User: The target is UPF0125 protein M622_14205: MAAAIQVEVVYALPQRQEIVTVTLPEGATVRQAVEASGLLQKFPDIELDGANKLGVFAKLSKADTVLRDRDRVEIYRPLIADPKAVRKKRADDGKLMKKGGGPVEESV

The starting antibody Fv, numbered sequentially along each chain, is: VH: QVQLVQSGAEVKKPGASVKVSCKASGYTFDGYAINWMRQAPGQGLEWMGWILVYYNLPTYADKFQGRVTFTLDTSISTAYMELSRLRSDDTAVYYCAREGIQLDEPQGMDIWGQGTLVTVSS VL: DVVMTQSPLSLPVTLGQPASISCRSSQSLLDDFDITDLHWYLQKPGQSPQLLIYEASNRASGVPDRFSGSGSGTDFTLKISRVEAEDVGVYYCMQALQHRRTFGQGTKLEIK

All structures and binding effects discussed here are computed, not measured. What happens with heavy-chain L103Y and D104N together?

Model: Predicted binding is essentially unchanged, so the starting design remains the parent sequence. Heavy-chain L103 rests against target L60, and heavy-chain D104 forms a salt bridge with target R90. The mutant shifts and loses both contacts: the tyrosine meets target G102, while the uncharged asparagine only grazes target G102 and V104. Neither original contact appears indispensable.

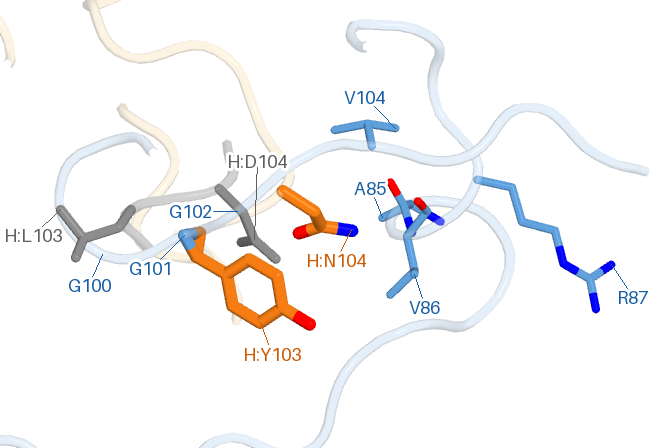
Heavy-chain L103Y and D104N near target G102 and V104, with the old binder overlaid on the new pose, old side chains in gray, new ones in orange and target residues in blue. Throughout, dashed lines are the polar contacts of just the one model drawn; a bond that most other predictions lack is treated as absent in the text.

User: What about light-chain H99V?

Model: It is predicted to destabilize the complex severely and is dropped. Light-chain H99 lies against target F57, whereas the mutant has no reliable placement on the target. A short, branched valine may be a poor replacement for a ring beside phenylalanine, but that is only an inference.

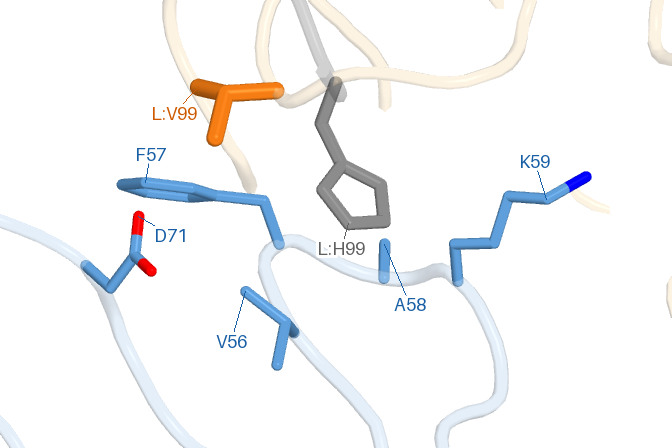
Light-chain H99V with target F57, A58 and K59.

User: How do heavy-chain Q102Y and light-chain E55V fare?

Model: The pair brings a large predicted loss, and the parent sequence stays. Heavy-chain Q102 touches target L79, while light-chain E55 has no consistent partner. The mutant's binding arrangement is too uncertain to explain the loss, and neither substitution can be singled out.

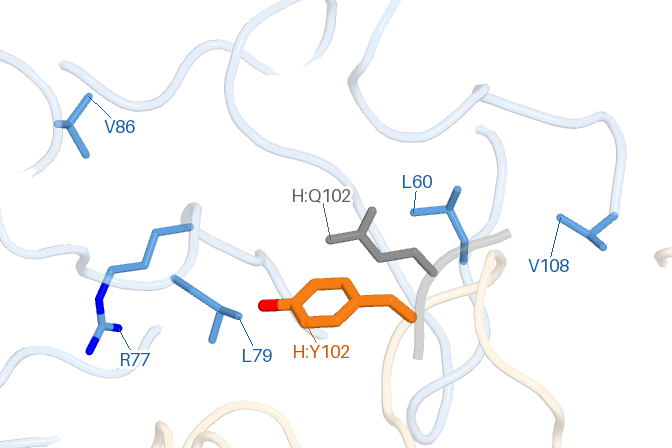
Heavy-chain Q102Y with target L60, R77 and L79.

User: And light-chain D32E with L97V?

Model: This mutant is a better predicted binder and becomes the parent sequence. Light-chain D32 hydrogen-bonds to target T65 and, through its backbone, to target K62. In a shifted pose, glutamate keeps these bonds and adds others to target S61 and the K62 backbone. Light-chain position 97 only brushes target K59 either way, and heavy-chain D104 loses its packing against target R90. Glutamate's extra reach plausibly helps, although its effect is not isolated.

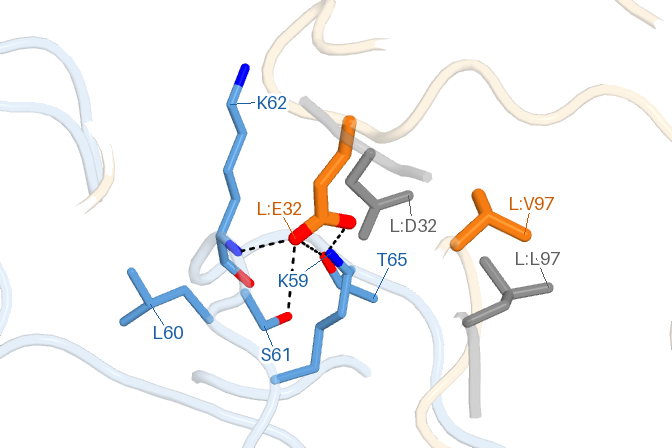
Light-chain D32E and L97V with target K59, S61, K62 and T65.

User: What do heavy-chain I101F and light-chain R100P do?

Model: They are predicted to stabilize the complex, and both carry forward. Heavy-chain I101 hardly reaches target L60 and L79, whereas phenylalanine settles against target L60 and Y76. Light-chain position 100 makes no lasting contact before or after. The binder also shifts, bringing heavy-chain Y27 and T28 to target D93 and T28 to target K89, while light-chain A96 loses a backbone hydrogen bond to target K59. Fuller packing may contribute, but so may proline's effect on loop shape.

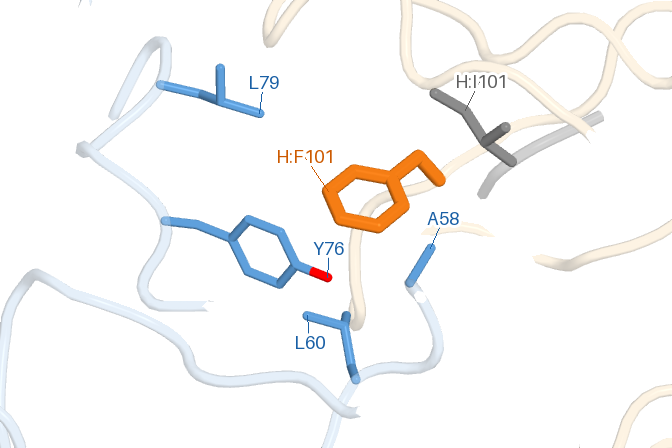
Heavy-chain I101F with target L60, Y76 and L79.

User: What if that position then takes heavy-chain F101R?

Model: The substitution is computed to be neutral, so phenylalanine stays. Arginine retains the contact with target L60 but not Y76. Heavy-chain Q102 also leaves target L79, heavy-chain L103 loses a backbone hydrogen bond to target K99, and light-chain E32 stops packing against target S61. These losses do not explain the even result, though arginine's long hydrocarbon stem may partly stand in for the ring.

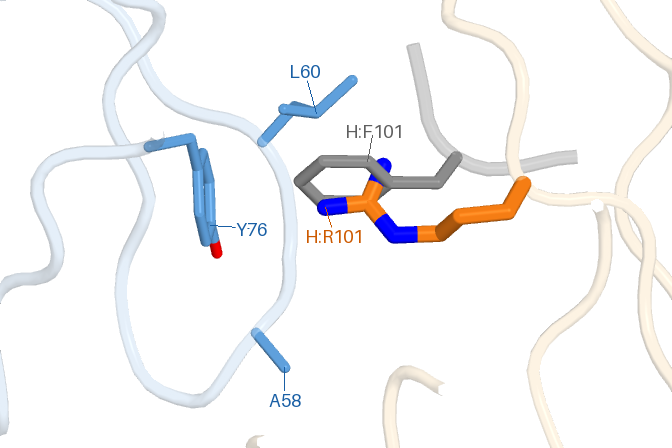
Heavy-chain F101R with target A58, L60 and Y76.

User: How does heavy-chain A33G compare?

Model: It gives a predicted gain and joins the parent sequence. Neither alanine nor glycine touches the target consistently, and heavy-chain Y55 loses its contact with target L79, so the contacts do not account for the gain. Removing the methyl group might relieve crowding or give the loop more backbone freedom.

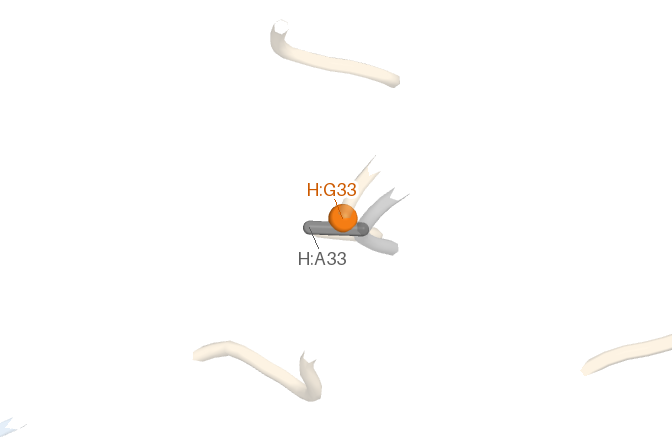
Heavy-chain A33G, with no target residue near enough to draw.

User: What comes of light-chain E32S plus Q98R?

Model: Predicted binding holds level, and the pair is not kept. Serine retains glutamate's hydrogen bond to the target K62 backbone but gives up target S61 and T65. Light-chain Q98 hydrogen-bonds to target R68; arginine still touches that residue but puts two positive charges together. Light-chain N58 leaves target G100, while light-chain Q27 gains a hydrogen bond to target R68, which may offset the losses.

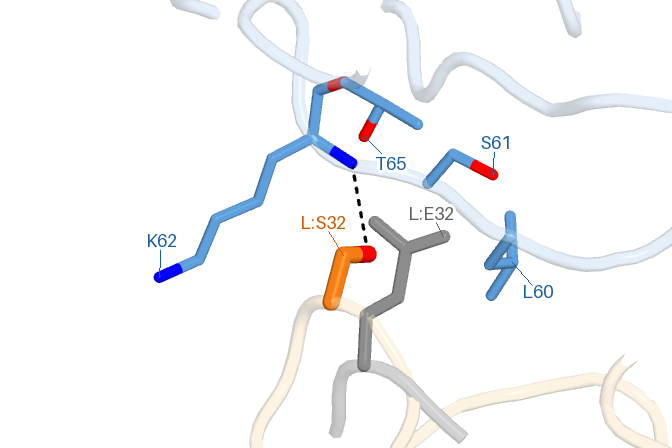
Light-chain E32S with target S61, K62 and T65.

User: And light-chain A96G?

Model: There is no appreciable predicted change, so alanine remains. Both residues only skim target K59, suggesting that the methyl group adds little. Light-chain N58 loses its packing against target G100 and G101 at no evident cost.

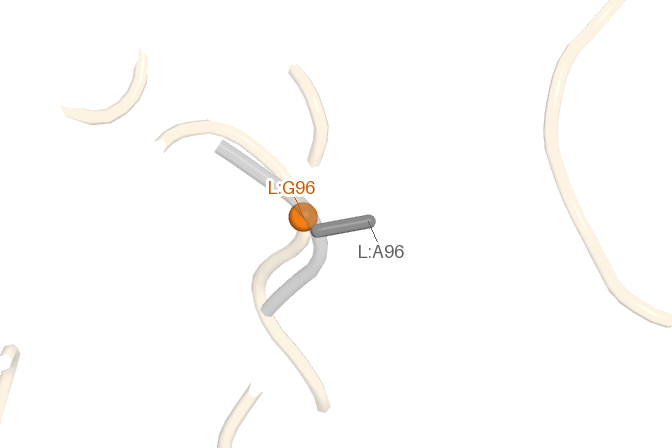
Light-chain A96G, with no target residue close enough to show.

User: What is the result for heavy-chain Y55F with light-chain D31R?

Model: This mutant is a far poorer predicted binder and is discarded. Phenylalanine keeps tyrosine's contacts with target Y76 and R77 and adds L79, but lacks the hydroxyl that bonds to the target R77 backbone. Light-chain D31R removes a salt bridge to target K59, and the shifted pose also brings positive light-chain R101 near that lysine. Heavy-chain Y32, D104 and P106 lose interactions with target D93, R90 and M97, respectively. Charge repulsion and the missing hydroxyl are both plausible causes.

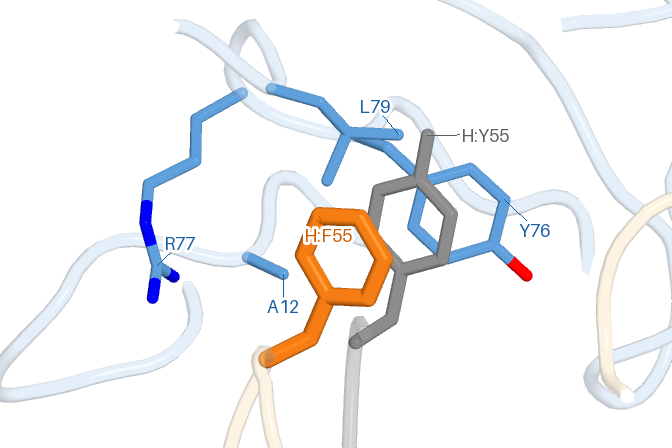
Heavy-chain Y55F with target Y76, R77 and L79.

User: How about heavy-chain L52W?

Model: It is computed to be strongly unfavorable, so leucine stays. Leucine fits against target A58 and Y76. Tryptophan keeps both, reaches target L60 and hydrogen-bonds to the target A58 backbone, while heavy-chain Y32 loses its hydrogen bond to target D93. The local contacts alone do not explain the loss; the bulky ring may strain the surrounding fit.

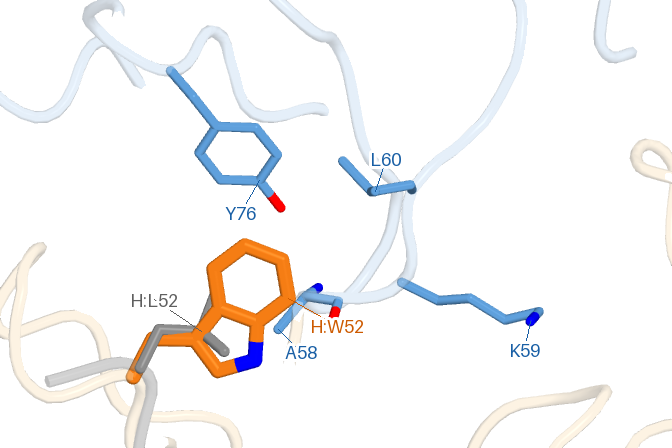
Heavy-chain L52W with target A58, L60 and Y76.

User: What happens with light-chain E32Y and H99I?

Model: Together they are predicted to destabilize the complex, and neither is retained. Tyrosine keeps the main-chain hydrogen bond to target K62 and touches target T65, but loses glutamate's bonds to target S61, T65 and the K62 backbone. Isoleucine, like histidine, meets target F57, while light-chain Q98 stops packing against target R68. The earlier serine and valine mutants hint that replacing histidine is the costlier change, though this pair cannot establish it.

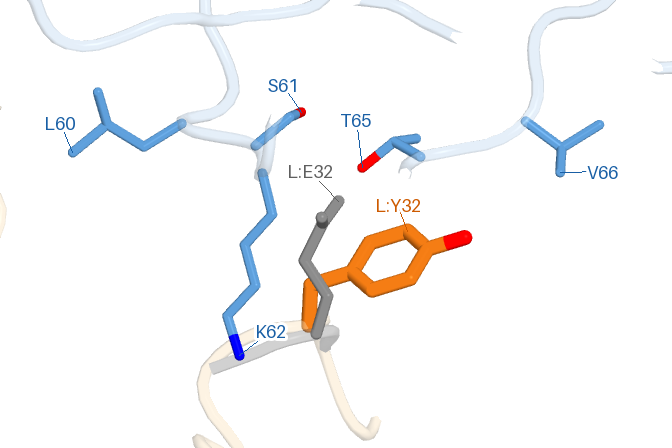
Light-chain E32Y with target S61, K62 and T65.

User: What does light-chain Q98H do?

Model: The computed effect is negligible, leaving the parent sequence as it is. Glutamine touches and hydrogen-bonds to target R68, whereas histidine finds no stable partner. Light-chain N58 also leaves target G100. Both contacts therefore seem dispensable.

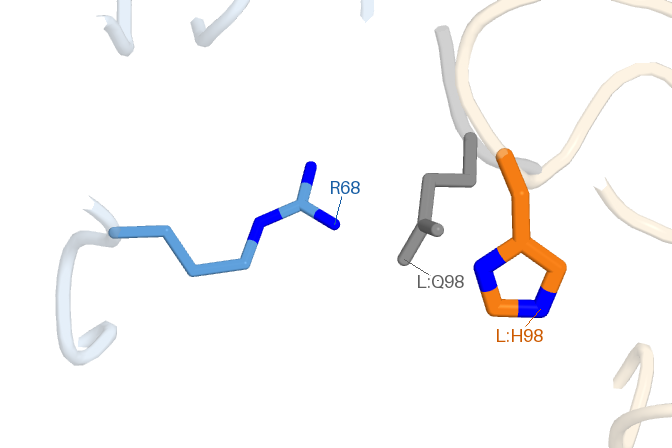
Light-chain Q98H with target R68.

User: And heavy-chain W50D with light-chain R59A?

Model: This mutant is a comparable predicted binder and is not adopted. Heavy-chain W50 sits against target A58, which aspartate scarcely reaches, and light-chain R59A removes a glancing contact with target G102. Light-chain N58 again leaves target G100. A new hydrogen bond from the light-chain H99 backbone to target R68 may compensate.

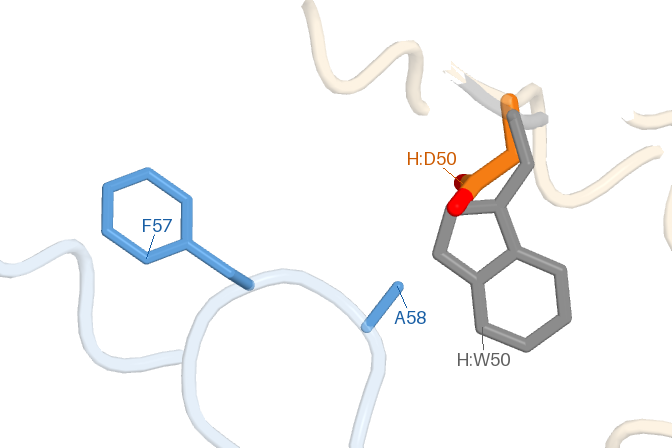
Heavy-chain W50D with target F57 and A58.

User: Which design is best overall?

Model: The best carries heavy-chain A33G and I101F with light-chain D32E, L97V and R100P. It is a far better predicted binder than the starting design, with a confidently modelled interface.

Its sequence is: VH: QVQLVQSGAEVKKPGASVKVSCKASGYTFDGYGINWMRQAPGQGLEWMGWILVYYNLPTYADKFQGRVTFTLDTSISTAYMELSRLRSDDTAVYYCAREGFQLDEPQGMDIWGQGTLVTVSS VL: DVVMTQSPLSLPVTLGQPASISCRSSQSLLDEFDITDLHWYLQKPGQSPQLLIYEASNRASGVPDRFSGSGSGTDFTLKISRVEAEDVGVYYCMQAVQHPRTFGQGTKLEIK

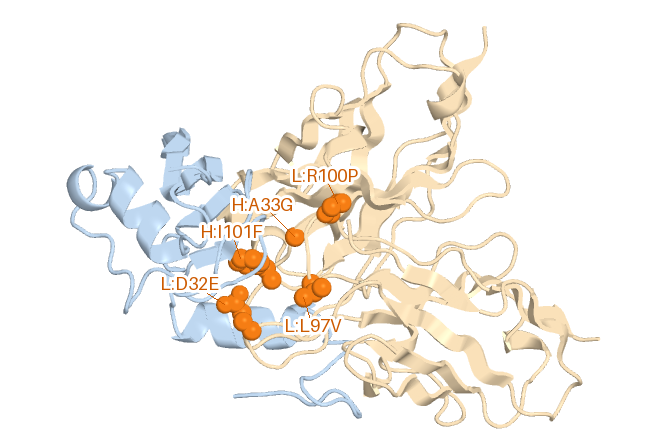
The whole final complex, with the target in pale blue, the binder in pale orange and side chains that differ from the start as orange spheres.

User: What does this target want from a binder?

Model: The predictions favor well-fitted packing around target A58, L60 and Y76, from a medium-sized leucine at heavy-chain 52 and a large side chain, phenylalanine or arginine, at heavy-chain 101. Heavy-chain Y54 and Y55 supply rings and hydrogen bonds at target R77, and glycine is preferred to alanine at heavy-chain 33.

Acidic light-chain D31 and D37 pair with target K59, and light-chain H99 sets its ring against target F57. A hydrogen-bonding side chain such as glutamate at light-chain 32 appears to suit target S61, K62 and T65. Light-chain 96 and 98 are more forgiving.

The predictions argue against tryptophan at heavy-chain 52 and valine at light-chain 99. They also disfavor three pairs whose members are not assessed separately: heavy-chain Y55F with light-chain D31R, heavy-chain Q102Y with light-chain E55V and, less severely, light-chain E32Y with H99I.